How does a small helical protein grip a surface where greasy side chains lie beside charged ones? The target, a TusA family sulfurtransferase from Oceanospirillales, offers a patch of methionine, leucine and proline bordered by glutamates and an arginine. A binder must cover the nonpolar part without leaving those charges buried and unpaired.

The target sequence is: MNKQPLSLEGATLPFWRYCSGEQQVIEFDSTGCECPLPMMNAMAGLERIARTGETLVMINGFEPQGLYERVRGCFAWRVEALDERRVMVVFTACDGCESHDFSDRYCKGG

The starting minibinder, 67 residues long, is: QTFKEFIEYALKLKREYKKQGKVSREEAEKIAQKIKDEVIRKYGEEFTPKQFKLFDYYLEFLAESLQ

Here is the predicted structure of the unmutated complex.
Amino acid sequence: MNKQPLSLEGATLPFWRYCSGEQQVIEFDSTGCECPLPMMNAMAGLERIARTGETLVMINGFEPQGLYERVRGCFAWRVEALDERRVMVVFTACDGCESHDFSDRYCKGG
Amino acid sequence: QTFKEFIEYALKLKREYKKQGKVSREEAEKIAQKIKDEVIRKYGEEFTPKQFKLFDYYLEFLAESLQ
């Protein structure tokens, strides 16, 4: 696998870019990171794939349940157990979600 | 002056507030706003408009992490 470093605005963790079959993939691993770093980096990756149509792979120590509620309707995802301690979550963008701002309706508490 | 530095400073402030124990959602939102104000006071002239939107968006995750 020829993973290349990817510089991504808004990220605090390393991202990698590679091809898997016909899919262009970006990937990061937030296993062991302090909350809310996993979700922050996931959102940076999601912002990119909404524009590019790439696939985002998130490796993490647990399923990011709070993230799913924020992105429902704009992204599809599937989850695989990577090993006994880690999961892999694979996101793809749905049509009509190319906005640079997808923070709004369900995230505002007040 | 990097975006990572802004996030690391926000996390430092969060850790200080979290030492006081769990808080309600309303209290967490107020604390997240205080953290935003402090980060903006220290770094605000260095933010690009996109970085500002991303940071503002991340405040919801920050508030959730305080609960």
């Amino acid at each position: 696998m020829n993973k290349q470093p990817l510089s991504l605005e808004g990220a605090t963790l390393p991202f990698w870019r590679y091809c898997s079959g016909e899919q262009q993939v970006i990937e990061f691993d937030s296993t062991g990171c302090e909350c809310p770093l996993p979700m922050m980096n996931a959102m940076a990756g999601l912002e990119r794939i909404a524009r590019t149509g790439e696939t985002l792979v998130m490796i993490n120590g647990f399923e990011p349940q709070g993230l799913y509620e924020r992105v429902r309707g704009c992204f599809a995802w599937r989850v695989e157990a990577l090993d006994e301690r880690r999961v892999m979550v694979v996101f793809t963008a749905c049509d009509g979600c190319e906005s640079h701002d997808f923070s709004d309706r369900y995230c505002k508490g007040g | 002056q990097t975006f990572k530095e802004f996030i690391e400073y926000a996390l430092k402030l969060k850790r200080e507030y979290k030492k006081q124990g769990k808080v309600s959602r309303e209290e967490a939102e107020k604390i997240a706003q205080k953290i935003k104000d402090e980060v903006i006071r220290k770094y605000g002239e260095e933010f690009t408009p996109k970085q500002f939107k991303l940071f503002d968006y991340y405040l919801e995750f920050l508030a959730e992490s305080l609960q």

The binder's first helix lays I7 and L11 against the target and offers K14 and R15 to target E34. Its third helix sets Y57, Y58 and F61 on the methionines and pairs E60 and E64 with target R70. All structures and binding outcomes here are computed predictions, not measurements. Each variant carries mutations in the best binder so far, which we call the template.

Is E to T at position 64 worth making? Not for binding, where no real change is expected. Binder E64, on the third helix, forms a salt bridge with target R70, while threonine finds no lasting partner. The bridge seems dispensable, perhaps because binder E60 also pairs with that arginine.

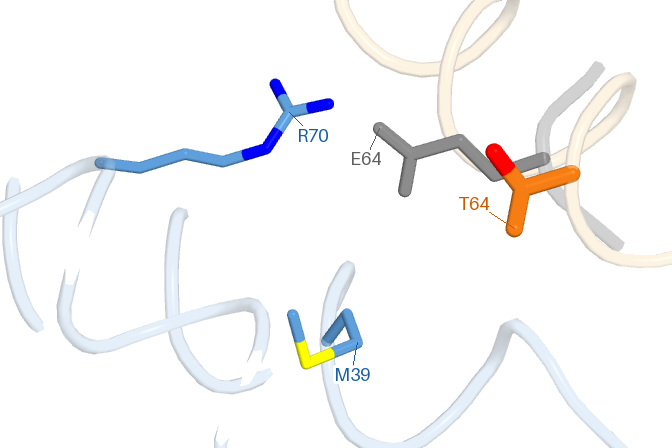
E to T at position 64, with the old side chain gray, the new one orange, and target M39 and R70 blue. Only one of the repeated predictions is pictured each time, with dashes for its possible hydrogen bonds; the text goes by what most predictions agree on, which may be fewer bonds.

What does I to Y at position 7 do to affinity? It lowers it, by prediction. The isoleucine rests on target T12 and M40, and with tyrosine the binder cannot be placed reliably. A large ring with a polar tip may be too much for that space.

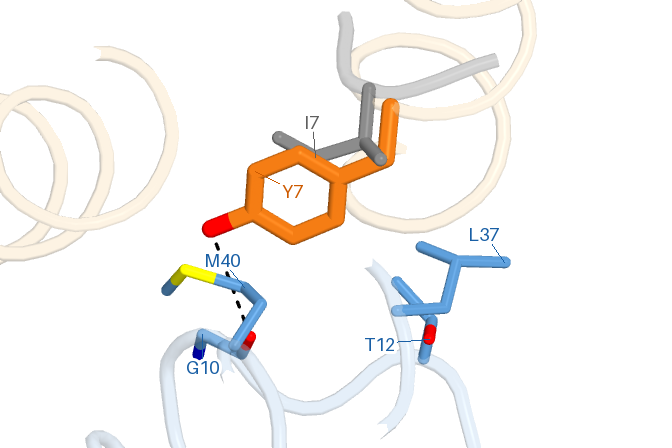
I to Y at position 7, with target G10, T12, L37 and M40.

Suppose we claim that L to K at position 54, Y to F at position 57 and L to M at position 62 together make a better binder. Do you agree? You should disagree, as predicted binding is weaker. In the template these third-helix residues touch the target at E9, at M43 and S103, and at P36, respectively. The variant has no dependable bound arrangement, so we cannot divide the blame.

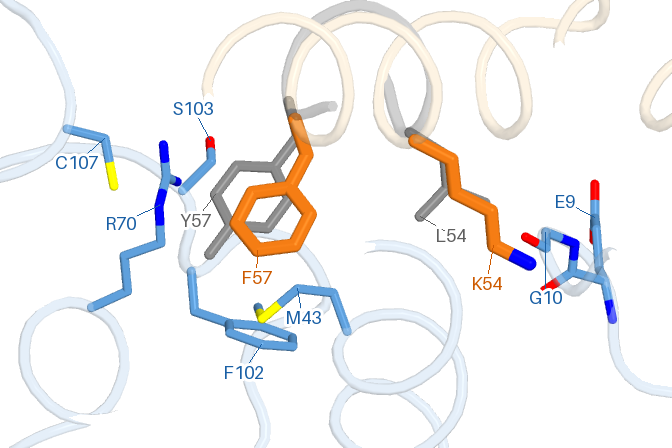
Y to F at position 57 and L to K at position 54, laid onto the template's pose, with target E9, G10, M43, R70, F102, S103 and C107.

Would it pay to combine L to W at position 11, E to R at position 29 and S to T at position 65? Probably not, since binding is predicted to fall sharply. Binder L11 meets target L37, binder S65 meets target C35, and position 29, on the second helix, has no regular partner. Tryptophan might crowd the interface, but the variant's placement is uncertain and no mutation is tested alone.

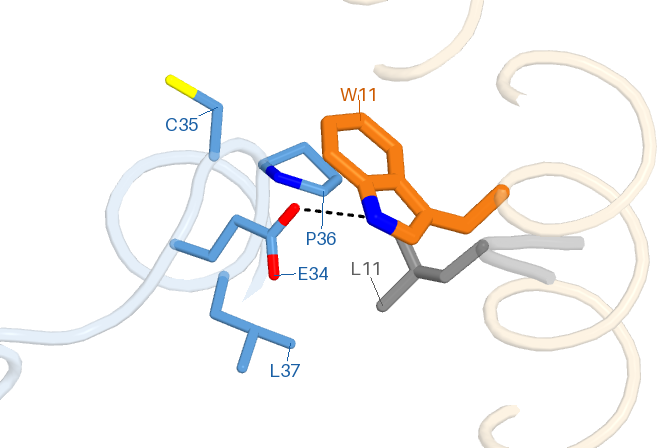
L to W at position 11, with target E34, C35, P36 and L37.

What happens to affinity with K to L at position 14? It is expected to drop. This first-helix lysine makes a salt bridge with target E34 and a hydrogen bond to the backbone of target C35. Leucine can make neither, which plausibly explains why no convincing complex emerges.

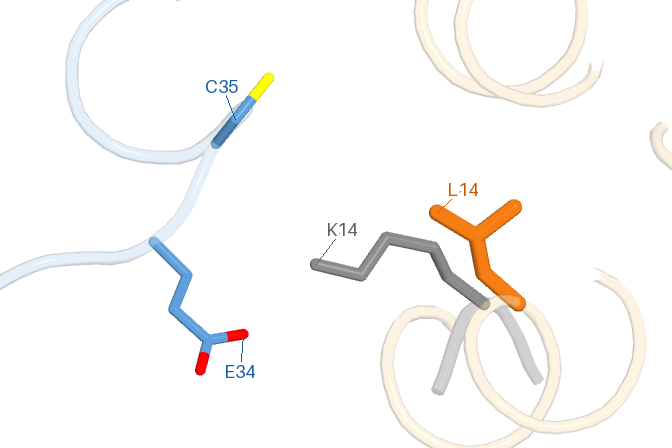
K to L at position 14, with target E34 and C35.

Agree or disagree: R to K at position 15 improves on the template? Disagree, for the variant is modelled to bind worse. Binder R15 also pairs with target E34 from the first helix. Lysine keeps the charge, yet the variant's position on the target becomes uncertain, suggesting that charge alone is not enough.

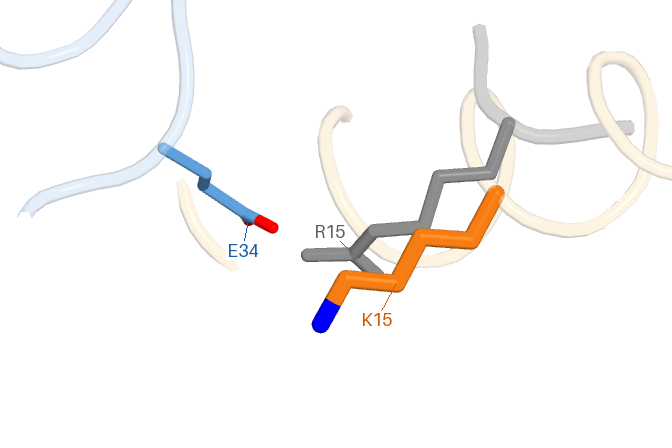
R to K at position 15, with target E34.

Is there anything to gain from E to D at position 64? Not in binding, which is predicted to stay about level. The shorter acid still reaches target R70, although binder F61 loses touch with target M40. The starting design remains the template.

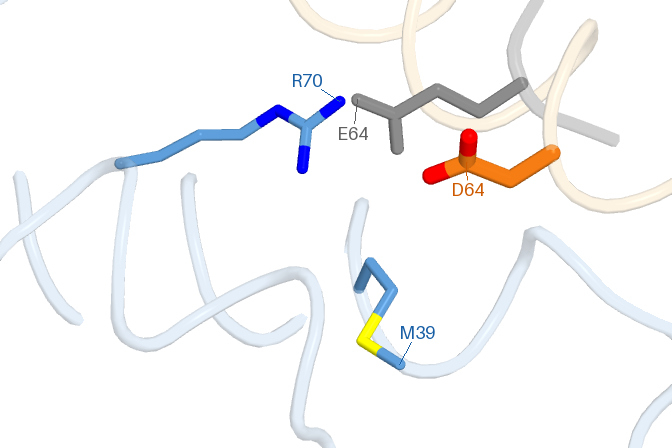
E to D at position 64, with target M39 and R70.

How does affinity respond to L to F at position 54? It rises in the prediction, and this variant becomes the template. Leucine touches only target E9, whereas the ring also reaches G10, A44 and E47. Target E47 gains a salt bridge from binder K53 and a hydrogen bond from binder Y57, and binder F3 picks up target T12. Binder Y58 gives up its hydrogen bonds to the target backbone at G10 and M40, and binder F61 leaves M40, but the broader coverage appears to outweigh these losses.

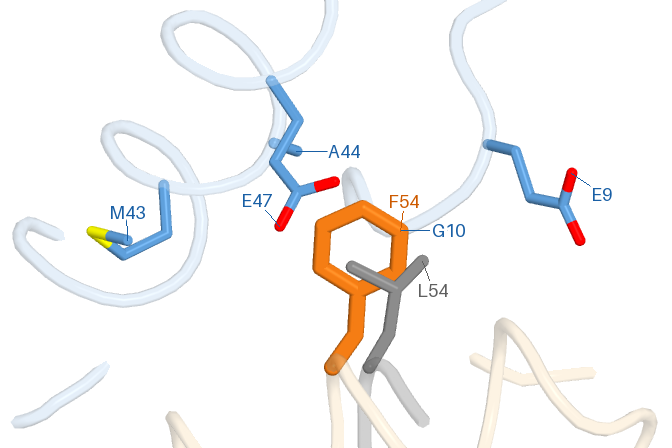
L to F at position 54, with target E9, G10, M43, A44 and E47.

Would you accept that K to M at position 4 gives a better binder? The prediction says it binds worse. Either side chain leans on target T12 from the first helix. Elsewhere, binder E60 loses packing against target R70 and R105 while binder Y57 gains it against R70, and these shifts offer no clear explanation.

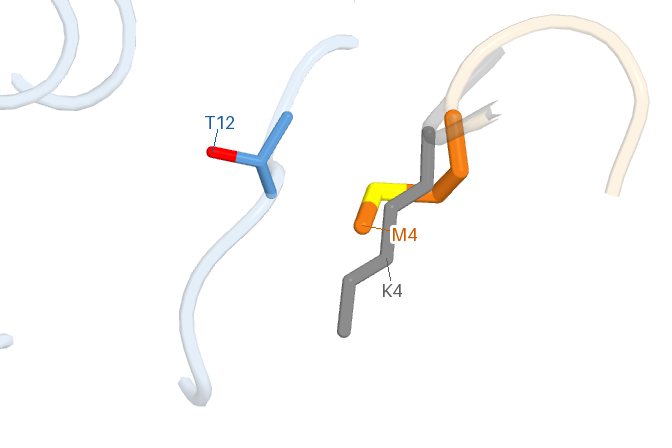
K to M at position 4, with target T12.

Is K to R at position 14 a worthwhile exchange? Probably not, as binding is expected to weaken. Lysine lies against target E34, pairs with its charge and bonds to the target backbone at C35, while arginine yields no trustworthy complex. Since leucine also loses here, the site may need the shape of lysine as well as its charge.

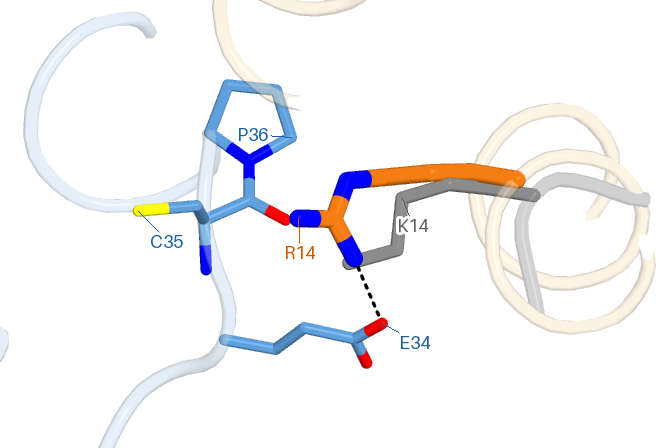
K to R at position 14, with target E34, C35 and P36.

What does I to V at position 7 mean for affinity? It leaves the predicted affinity about the same, so the template keeps isoleucine. Valine still touches target T12 and M40, while binder K53 gains contact with target D101 and binder E60 loses target R105. Compact aliphatic side chains seem to fit this spot better than tyrosine does.

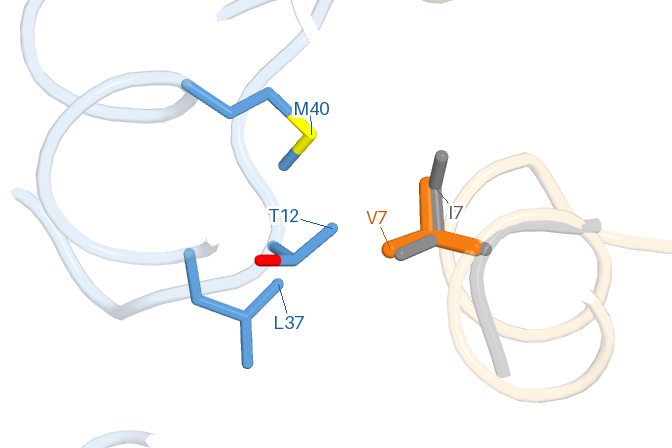
I to V at position 7, with target T12, L37 and M40.

The claim is that S to W at position 65 beats the template. Do you agree? You should, because it is predicted to bind far better, and it becomes the template. Near the end of the third helix, serine only grazes target C35, whereas tryptophan settles against it. Binder F54 also gains target M43, and binder Y58 gains target L37. The broad indole probably suits the nonpolar sulfur side chain and may help seat the whole helix.

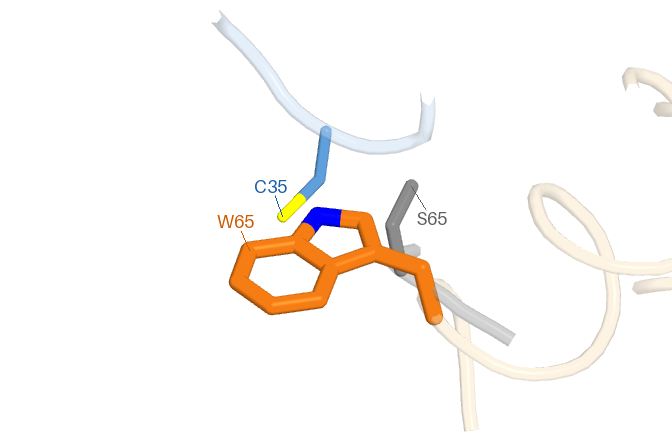
S to W at position 65, with target C35.

Should we take F to K at position 52? Probably not, given a steep predicted loss of binding. Neither residue holds a contact with the target, yet binder F3 comes away from target T12 and M40, and binder E64 loses its bridge to target R70. This third-helix phenylalanine may support the binder's own fold in a way that a charged residue cannot.

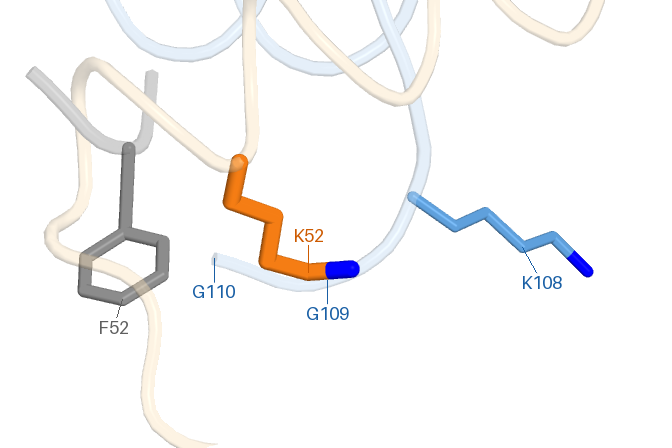
F to K at position 52, with target K108, G109 and G110.

What do K to R at position 42, K to T at position 50 and Y to F at position 58 together do to affinity? They raise the computed affinity, and all three enter the template. Position 42, on the second helix, has no consistent target partner either way, and position 50, on the third, keeps touching target E9. Binder F58 retains target P36 and M40 but lets go of L37. Shedding a hydroxyl may suit that greasy patch, but the contacts do not explain the gain, and no single mutation can take the credit.

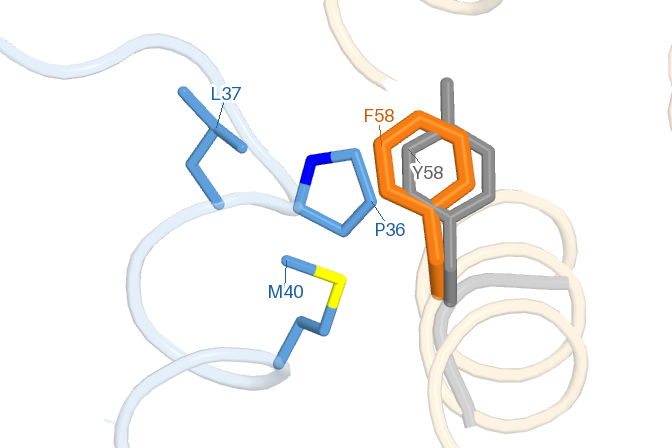
Y to F at position 58, with target P36, L37 and M40.

Is it fair to say that F to L at position 55 makes a better binder? No, the two are predicted to be about equal, and phenylalanine stays. Neither side chain steadily engages the target from this third-helix position. Binder Y57 gains target D101 and binder F58 regains target L37, while the bridge from binder E64 to target R70 lapses.

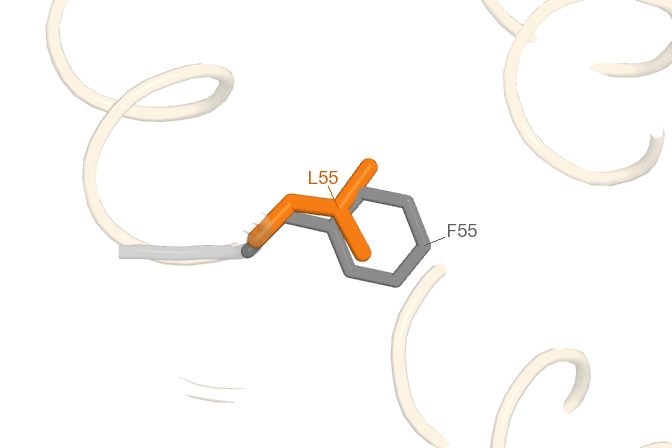
F to L at position 55, with no target residue near enough to draw.

On the present template, is R to K at position 15 worth having? Probably not, since a large fall in binding is predicted. Lysine keeps the salt bridge with target E34, so the contacts do not account for it. With lysine losing on two templates, we may suspect that arginine's reach or its broad charged group matters.

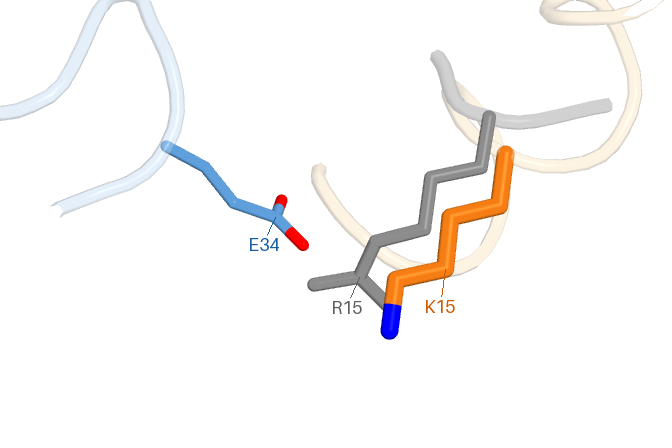
R to K at position 15, beside target E34.

Where does affinity go with Y to F at position 9, E to L at position 46 and L to G at position 62? It is predicted to go far down. Positions 9 and 46, on the first and second helices, have no persistent target contact before or after. Binder L62 covers target P36, which glycine hardly reaches. Binder R15 and F58 gain packing against target E34 and L37, respectively, and binder E64 loses its bridge to target R70. Glycine may both strip away packing and loosen the helix, though its share of the loss is not isolated.

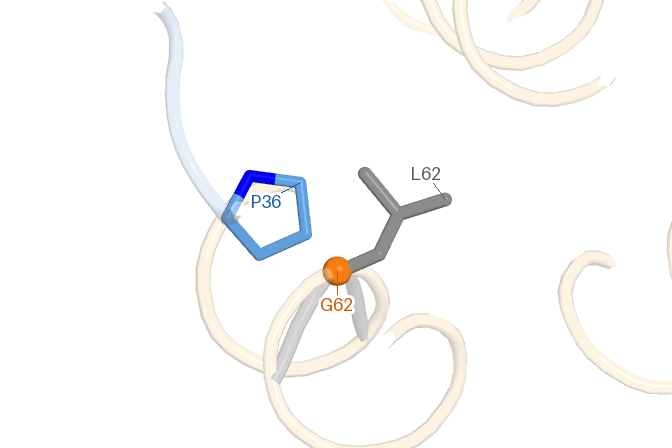
L to G at position 62, with target P36.

The best design overall thus carries K to R at position 42, K to T at position 50, L to F at position 54, Y to F at position 58 and S to W at position 65. It is predicted to bind far better than the start, and its interface is modelled with confidence.

Its sequence is: QTFKEFIEYALKLKREYKKQGKVSREEAEKIAQKIKDEVIRRYGEEFTPTQFKFFDYFLEFLAEWLQ

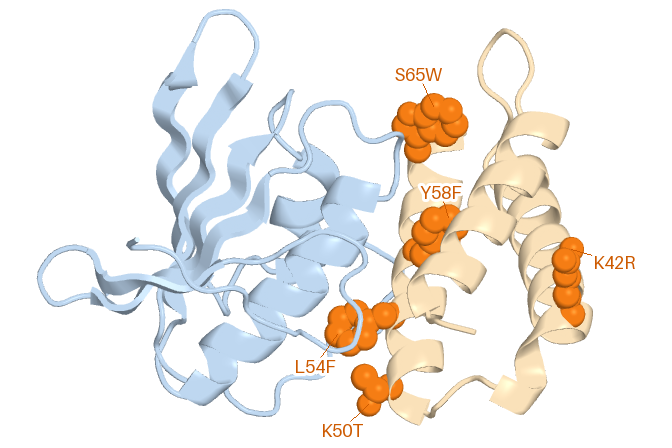
The whole final complex, with the target pale blue, the binder pale orange, and side chains that differ from the start as orange spheres.

So what does this target want? The predictions favor an aromatic face on the binder's third helix, with F54, Y57, F58 and F61 spread over target P36, M39, M40 and M43, and W65 against target C35. The clearest gains come from large rings at positions 54 and 65. On the first helix they favor isoleucine or valine at position 7, and specifically lysine at 14 and arginine at 15 facing target E34. Binder K53 and E60 meet the charges of target E47 and R70, while the acid at position 64 appears optional.

The predictions argue against tyrosine at position 7, methionine at 4, swapping lysine and arginine at 14 or 15, and lysine at 52, even though that position has no steady hold on the target. Keeping the leucines at 11 and 62, over target L37 and P36, also looks prudent, although that evidence comes only from combined mutations.